# Edits to a minibinder against a TonB-dependent receptor-like protein

The target is a TonB-dependent receptor-like beta-barrel domain-containing protein from Enterobacteriaceae.

Target sequence: MTGPISHLSTVITVINLSDRHSQSERDDKEFTWRGGVNYLFDNGVTPYFSYSESFEPASQTDANGDLFAPSKGKQYEVGVKYVPEDRPIVVTGALYQLTKTNNLMADPNGSLFSVEGGEIRARGVELEAKAALSASVNLVGSYTYTDAEYTTDTNYKGNTPAQVPKHMASLWADYTFFDGPLSGLTLGTGGRT

Starting binder sequence: MPDIPLTPKQLREALRLMVELIESDDPDAFERLTPEQQALARFAFRFYGDDADELLAFYRRYQ

Backbone model:
């Protein structure tokens, strides 16, 4: 009947970017926000959804010498976090979509100037697990799959953007001293593919 | 000497201590803990600290 469903937790964070131009004449304020919801089950399973925004200021100007408007990032994420009380593990699995809009692209009319309106979309899966084998020994492993493409671009629509690897995995291990003269010191090593 | 895995009881105590210290306004709260409690608290902050928001909601249900 009444199962492990006991509580709802909601976290909403609004971040407002101040005017980055320092000029008062335009007053083009950039607003971003992020928010999320989660629901904590009694067995340590927490499904969640999150949304976040970001801006990237333009560094180029158009043919008239005016700065382009910033590009905008939007990220949706849905996932599950598992944090049991009886084992020192944390496991997270998530699906995400990141869209970056208003990117610069080549002018379709052939000029040497860029135009706005490009778009890149990345969709993927993230898996992360960490475990304490003892109070001192911690392991962290992760895997990310990313399918990214230009969704709007003069020349590259449908192509994979450079520097976005499709598969990425990492492993990290560390040792922390809790007793003796080295208490508080952590030594670690790790690798990424 | 090899480290020993944490028991479930120690793990629950580590989580309880982390939450208590996060919510405390007392700058001496950590120093008033026993040495064993200090070690558990340090472990909890290191291992669970990135997940504190979720854990605070979870822990309050079981206080």
């Amino acid at each position: 009947m009444t199962g492990p469903i006991s509580h709802l937790s909601t976290v909403i964070t609004v971040i407002n970017l101040s005017d980055r131009h320092s000029q008062s004449e335009r007053d083009d304020k950039e607003f971003t926000w992020r928010g999320g919801v989660n629901y904590l089950f009694d067995n340590g399973v927490t499904p969640y959804f999150s949304y976040s925004e970001s801006f990237e200021p333009a560094s180029q100007t158009d043919a008239n010498g005016d700065l382009f408007a910033p590009s905008k990032g939007k990220q949706y994420e849905v996932g599950v976090k598992y944090v049991p009380e009886d084992r020192p593990i944390v496991v997270t699995g998530a699906l995400y979509q990141l869209t970056k809009t208003n990117n610069l692209m080549a002018d379709p009319n052939g000029s040497l100037f860029s135009v706005e309106g490009g778009e890149i979309r990345a969709r993927g899966v993230e898996l992360e697990a960490k475990a304490a084998l003892s109070a001192s020994v911690n392991l962290v492993g992760s895997y990310t799959y990313t399918d990214a493409e230009y969704t709007t671009d003069t020349n590259y629509k449908g192509n994979t953007p450079a520097q976005v690897p499709k598969h990425m995995a990492s492993l990290w291990a560390d040792y922390t001293f809790f007793d003796g003269p080295l208490s508080g010191l952590t030594l670690g090593t790790g690798g990424r593919t | 000497m090899p480290d020993i895995p944490l028991t479930p009881k120690q793990l629950r105590e580590a989580l309880r201590l982390m939450v208590e210290l996060i919510e405390s306004d007392d700058p001496d709260a950590f120093e008033r803990l026993t040495p064993e409690q200090q070690a558990l608290a340090r472990f909890a902050f290191r291992f669970y600290g990135d997940d504190a928001d979720e854990l605070l909601a979870f822990y309050r249900r079981y206080q």

All structures and effects on binding described here are computed predictions, not laboratory measurements.

## Trial 1: Asp3 to Gln, Arg46 to Ala

Changing binder Asp3 to Gln and Arg46 to Ala ranks far worse than the starting design, which remains the baseline. Originally, Asp3 in the opening loop hydrogen-bonds to target Ser134 and Ser136, and Arg46 in helix 2 to target Thr176 and Thr186. The variant cannot be placed reliably. Losing either polar anchor could be responsible.

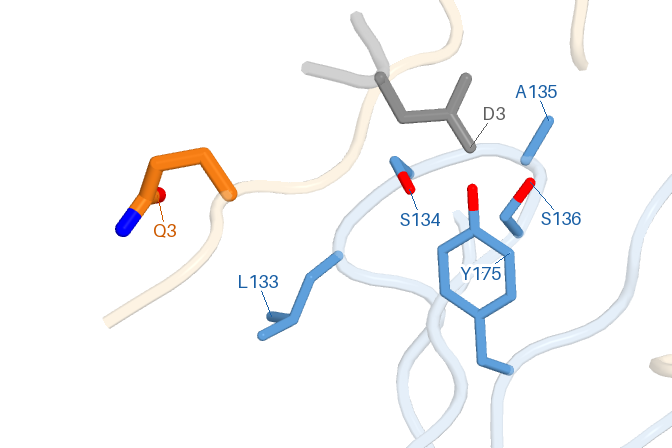
Asp3 (gray) to Gln (orange), overlaid on the baseline pose, with target residues including Ser134 and Ser136 in blue. Here and below, any dashes link polar atoms that lie close in one sampled model; the text counts only contacts that most of the models share.

## Trial 2: Leu15 to Gln, Arg42 to Gln

Leu15 to Gln with Arg42 to Gln is predicted to improve binding, and both enter the baseline. Leu15 in helix 1 has no stable partner, whereas glutamine rests against target Glu85 and hydrogen-bonds to its backbone. Position 42 keeps its contact with target Phe178. The new bond may help offset binder Asp3's lost bonds to target Ser136, though neither edit is tested alone.

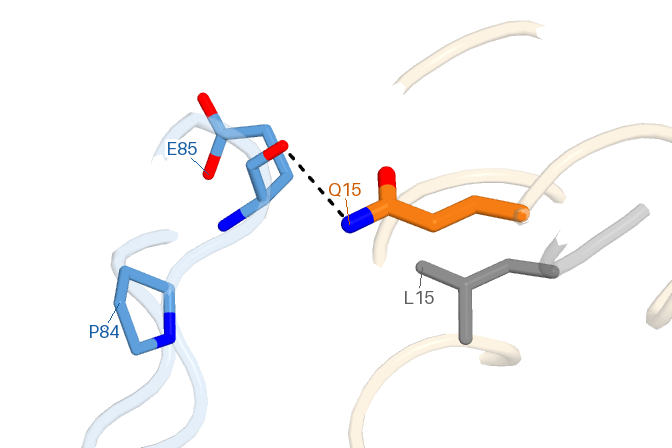
Leu15 to Gln beside target Pro84 and Glu85.

## Trial 3: Phe30 to Tyr

Phe30 to Tyr ranks about the same and is not kept. Neither ring at this loop position consistently touches the target, so the added hydroxyl has no evident partner.

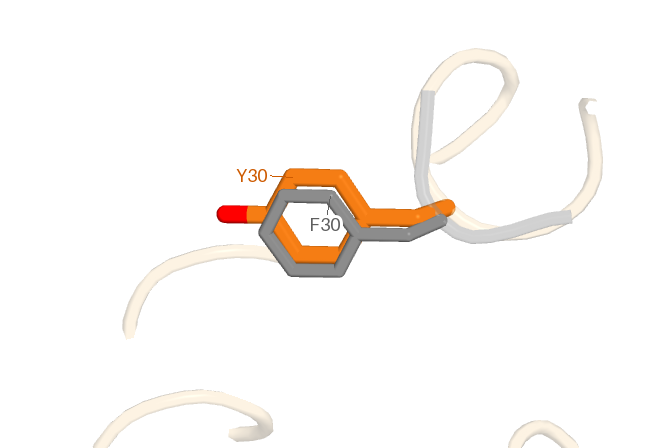
Phe30 to Tyr, with no target residue near enough to draw.

## Trial 4: Asp3 to Glu, Pro5 to Val, Arg46 to Trp, Tyr48 to Trp

Combining Asp3 to Glu, Pro5 to Val, Arg46 to Trp and Tyr48 to Trp comes out far behind in the prediction, so the baseline stands. There, binder Arg46 forms a salt bridge with target Asp174, and Tyr48 lies against target Val83 and Val90. The variant has no dependable placement. The tryptophans remove a charge and add bulk, but the opening-loop edits may also contribute.

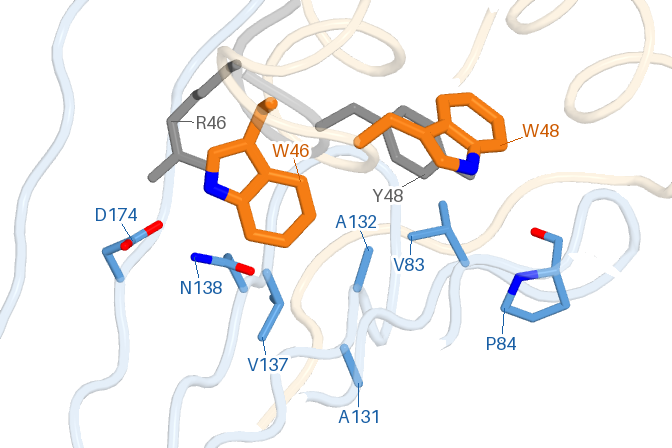
Arg46 to Trp and Tyr48 to Trp, overlaid on the baseline pose near target Val83, Asn138 and Asp174.

## Trial 5: Leu11 to Val

With Leu11 to Val, the modelled interaction gets much stronger, and the edit is kept. Both helix 1 side chains contact target Asp86, Arg87 and Pro88. Binder Pro8 now meets target Asp86, and binder Arg12 gains packing and a backbone hydrogen bond with target Glu85, while Gln15 loses its bond there. The shorter valine probably lets the helix settle closer to this target loop.

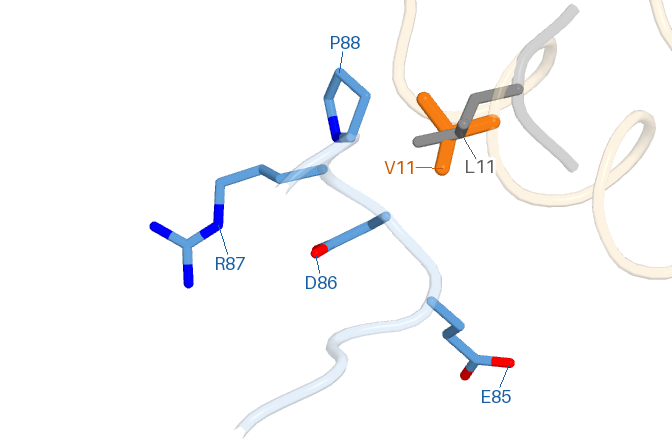
Leu11 to Val beside target Glu85, Asp86, Arg87 and Pro88.

## Trial 6: Phe47 to Tyr, Arg61 to Lys

Phe47 to Tyr with Arg61 to Lys ranks worse and is dropped. Phe47 in helix 2 sits among target Pro88, Ile89, Lys130, Ala131, Ala132 and Asn138. Tyrosine adds hydrogen bonds to the target backbone but loses the Ile89 contact. In helix 3, Lys61 trades packing against target Leu40 for a bond to its backbone. Burying tyrosine's hydroxyl may cost more than its bonds repay.

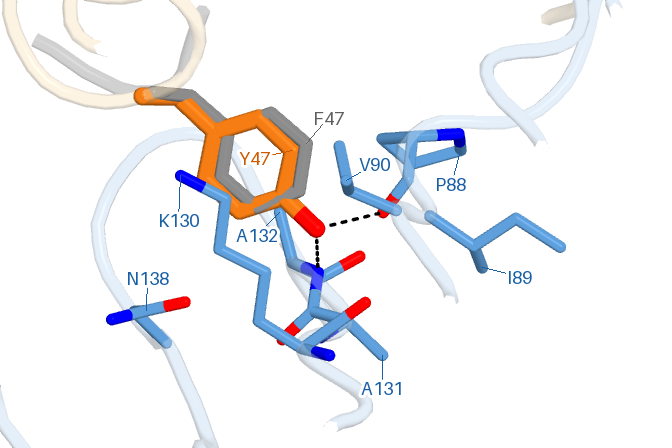
Phe47 to Tyr among target Pro88, Ile89, Lys130 and Ala132.

## Trial 7: Ile22 to Val, Ala39 to Ile, Asp51 to Ser, Glu54 to Leu

Together, Ile22 to Val, Ala39 to Ile, Asp51 to Ser and Glu54 to Leu come out ahead in the prediction and join the baseline. Ile39 in helix 2 reaches target Phe178, which alanine does not. Salt bridges to target Lys81 and Lys130 disappear; instead, binder Ser51 hydrogen-bonds to Lys81 and Leu54 leans against it. Position 22 stays off the interface. Added nonpolar contact may outweigh the lost charge pairs, but no edit is isolated.

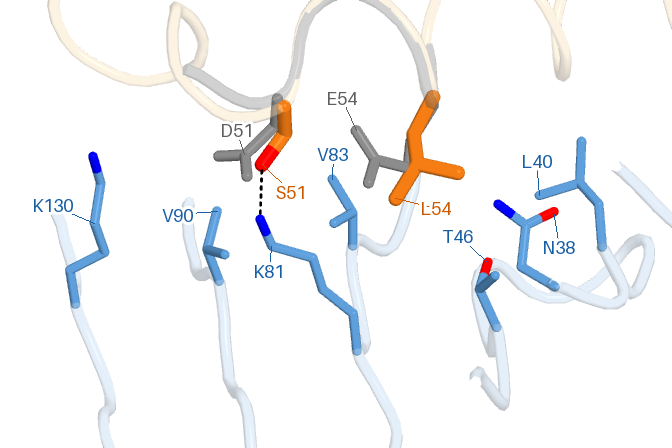
Asp51 to Ser and Glu54 to Leu near target Lys81, Val90 and Lys130.

## Trial 8: Tyr48 to Glu, Ser51 to Ile

Tyr48 to Glu with Ser51 to Ile is predicted to impair binding severely, and neither is kept. No reliable complex emerges. Glutamate would put a charge against target Val83 and Val90, and isoleucine cannot replace serine's hydrogen bond to target Lys81. Either could explain the loss.

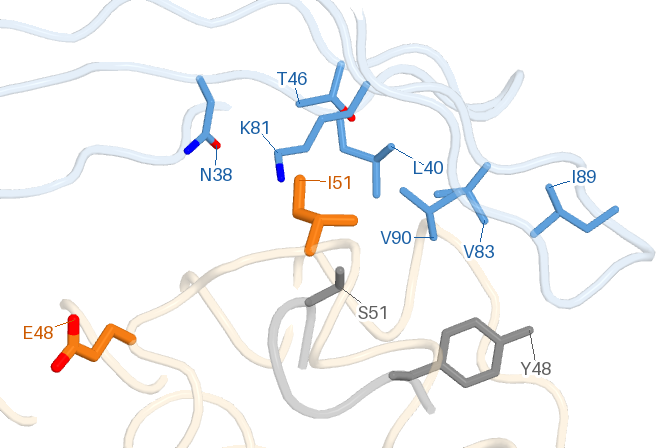
Tyr48 to Glu and Ser51 to Ile near target Lys81, Val83 and Val90.

## Trial 9: Phe47 to Glu

Phe47 to Glu ranks far worse and is discarded. The baseline ring fills a largely nonpolar site that includes target Pro88, Ile89, Val90 and Ala132. With glutamate, the binder's position becomes uncertain, probably because the carboxylate fills less space and is costly to remove from water.

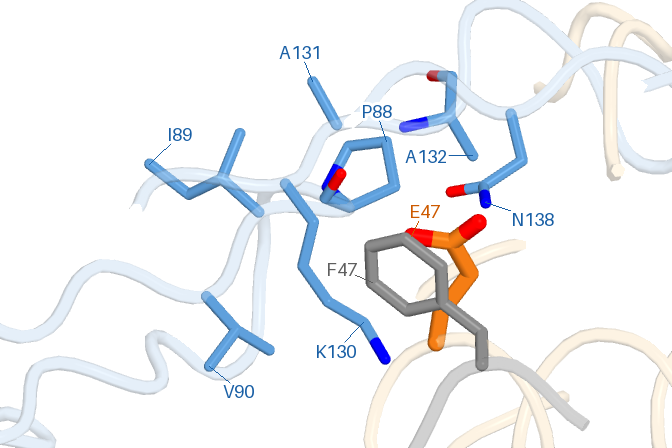
Phe47 to Glu, overlaid on the baseline pose among target Pro88, Val90 and Lys130.

## Trial 10: Val11 to Phe, Gln42 to Met, Phe43 to Tyr, Arg61 to Met

With Val11 to Phe, Gln42 to Met, Phe43 to Tyr and Arg61 to Met, the modelled interaction gets much weaker, leaving the baseline unchanged. The variant lacks a trustworthy pose, so the cause is unresolved. Phe11 may crowd the target loop at Asp86, Tyr43 brings a hydroxyl toward target Ala132 and Ala135, and Met61 cannot donate arginine's hydrogen bond to the backbone of target Ser6.

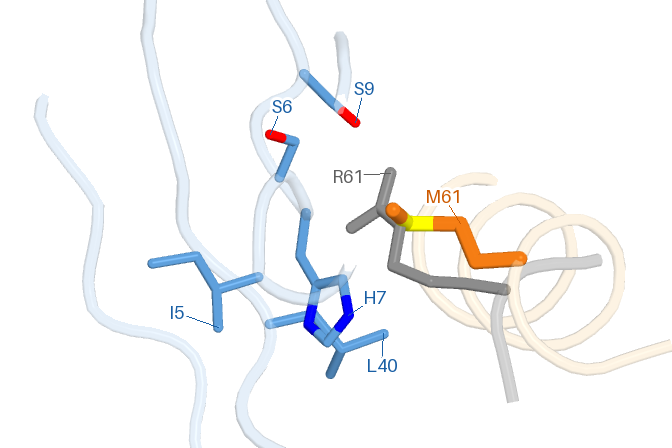
Arg61 to Met near target Ser6, His7 and Leu40.

## Trial 11: Phe43 to Met, Leu54 to Glu

The variant with Phe43 to Met and Leu54 to Glu is predicted to bind far worse and is set aside. Phe43 in helix 2 covers target Ala132 and Ala135, and Leu54 touches target Lys81; their replacements cannot be located confidently. Earlier baselines tolerate Glu54, which suggests, without proving, that the lost ring matters more.

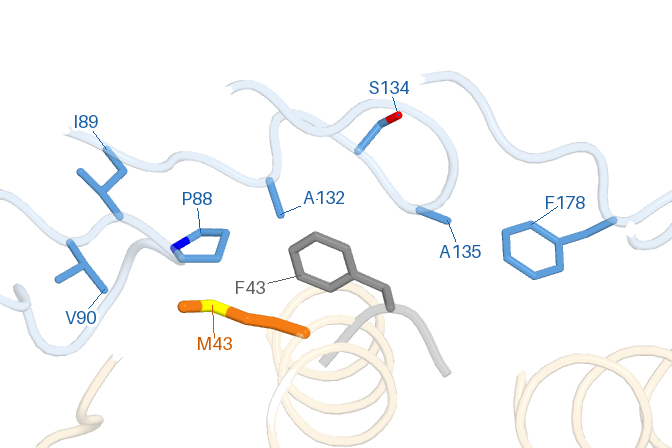
Phe43 to Met near target Ala132, Ala135 and Phe178.

## Trial 12: Phe47 to Leu

Phe47 to Leu comes out behind in the prediction and is not adopted. Leucine still contacts target Pro88, Val90, Lys130 and Ala131 but misses Ile89, Ala132 and Asn138, and the backbone hydrogen bond to Lys130 disappears. It seems to suit the site's chemistry while underfilling it, and new salt bridges elsewhere do not compensate.

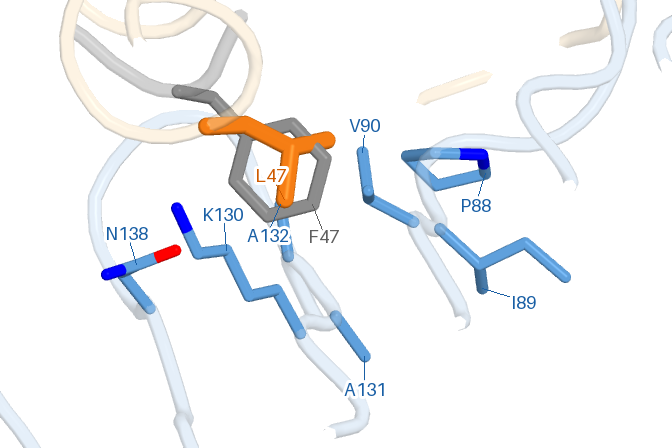
Phe47 to Leu among target Pro88, Val90, Ala132 and Asn138.

## Trial 13: Phe30 to Tyr

On the current baseline, Phe30 to Tyr again leaves the ranking about level and is not retained. Neither side chain has a lasting target contact, which probably explains the indifference.

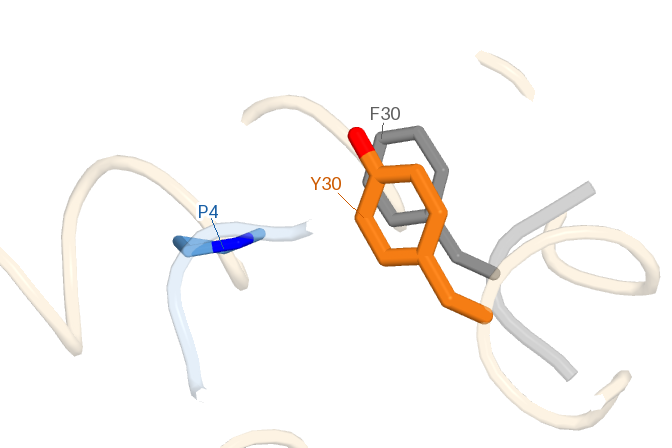
Phe30 to Tyr with target Pro4.

## Trial 14: Arg61 to Lys

Arg61 to Lys makes little predicted difference, so arginine stays. Both rest against target His7, and hydrogen bonding shifts from the backbone of target Ser6 to those of His7 and Leu40. This tolerance points to Tyr47 as the likelier liability in trial 6, although the baseline differs.

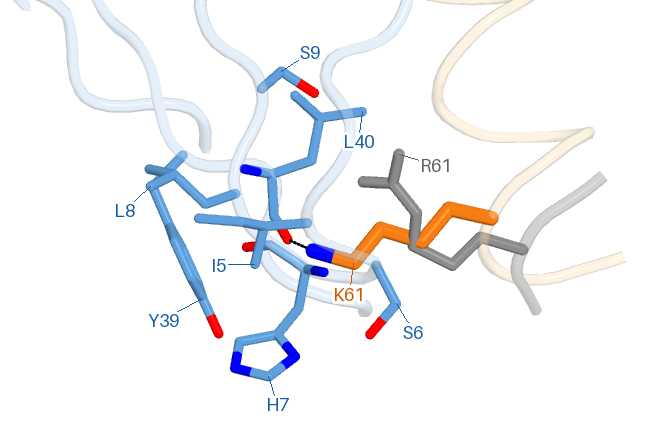
Arg61 to Lys near target Ser6, His7 and Leu40.

## Trial 15: Pro8 to Lys, Ile39 to Ala, Phe58 to Leu, Tyr62 to Phe

Pro8 to Lys, Ile39 to Ala, Phe58 to Leu and Tyr62 to Phe together rank far worse and are dropped. Lys8 puts a positive charge near target Arg87, and Ala39 loses target Phe178. In helix 3, Leu58 contacts target Leu40 instead of Asp42 and Glu85, while Phe62 lacks tyrosine's hydrogen bonds to target His7 and Leu40. Any of these could contribute.

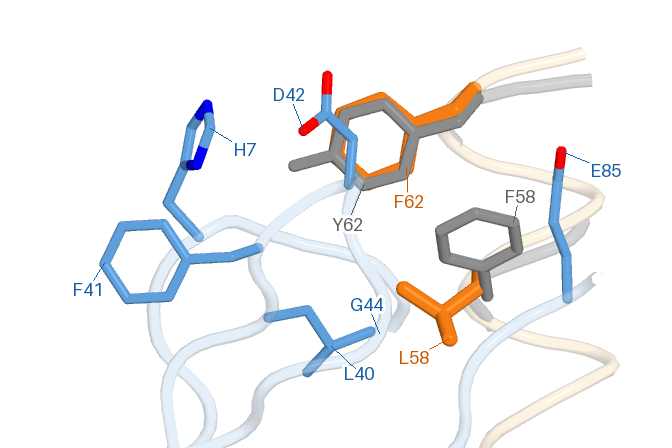
Phe58 to Leu and Tyr62 to Phe near target His7, Leu40, Asp42 and Glu85.

## Trial 16: Tyr48 to Arg

Tyr48 to Arg is predicted to impair binding greatly, so tyrosine stays. Its ring covers target Val83 and Val90, whereas the variant yields no convincing arrangement. A flexible, charged side chain probably matches this nonpolar patch poorly.

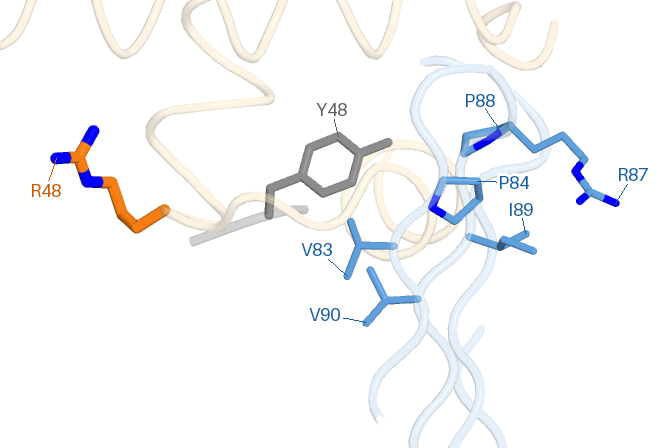
Tyr48 to Arg, overlaid on the baseline pose near target Val83, Arg87 and Val90.

## Trial 17: Ile4 to Gln, Ala57 to Gly

Ile4 to Gln with Ala57 to Gly ranks about even and is not carried forward. Position 4 loses its backbone hydrogen bond to target Ala135, and Asp3 its bonds to target Ser134 and Ser136. Binder Pro2 gains backbone bonds to that stretch, possibly compensating. Position 57 only grazes target Leu40 either way.

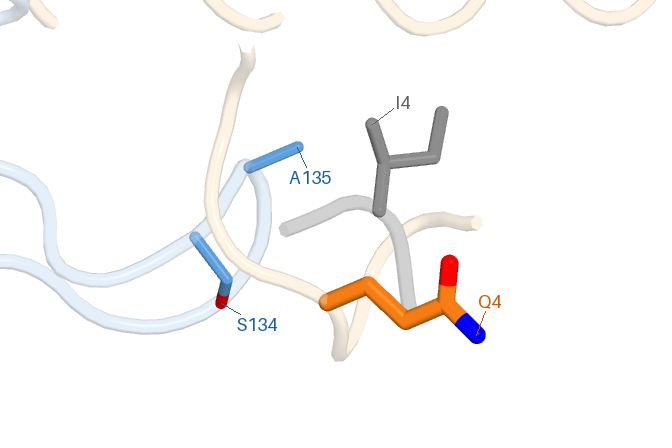
Ile4 to Gln beside target Ser134 and Ala135.

## Final design and what the predictions favor

The best design is the one from trial 7, which ranks far better than the start and has a confidently predicted interface. It carries Leu11 to Val, Leu15 to Gln, Ile22 to Val, Ala39 to Ile, Arg42 to Gln, Asp51 to Ser and Glu54 to Leu.

Final sequence: MPDIPLTPKQVREAQRLMVELVESDDPDAFERLTPEQQILAQFAFRFYGDSADLLLAFYRRYQ

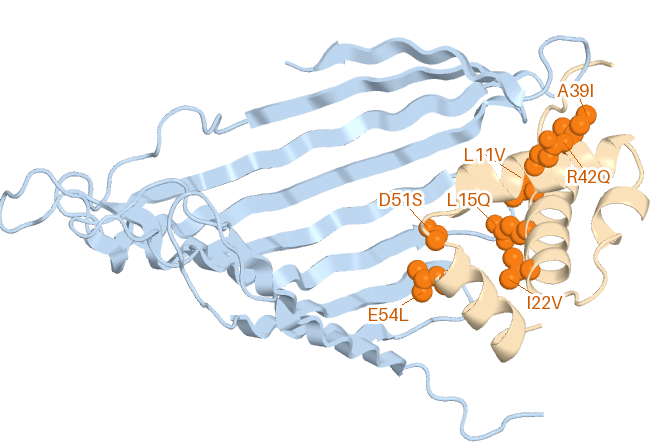
The final complex, with the target pale blue, the binder pale orange and side chains that differ from the start as orange spheres.

Single edits give the clearest guidance. The predictions favor aromatic residues on binder helix 2, with Phe47 filling the site between target Pro88 and Ala132, and Tyr48 covering target Val83 and Val90. They also favor a compact valine at binder position 11, against the target's Asp86 to Pro88 loop.

Combined edits lend weaker support to nonpolar packing by binder Ile39, Phe43, Leu54 and Phe58, and to hydrogen bonding by Asp3, Gln15, Arg46, Ser51 and Tyr62. Position 61 accepts arginine or lysine, and position 30 phenylalanine or tyrosine. The predictions argue against charge at 47 or 48 and a smaller side chain at 47, and more tentatively against a hydroxyl at 47, bulk at 11, or replacing Phe43 or Arg46.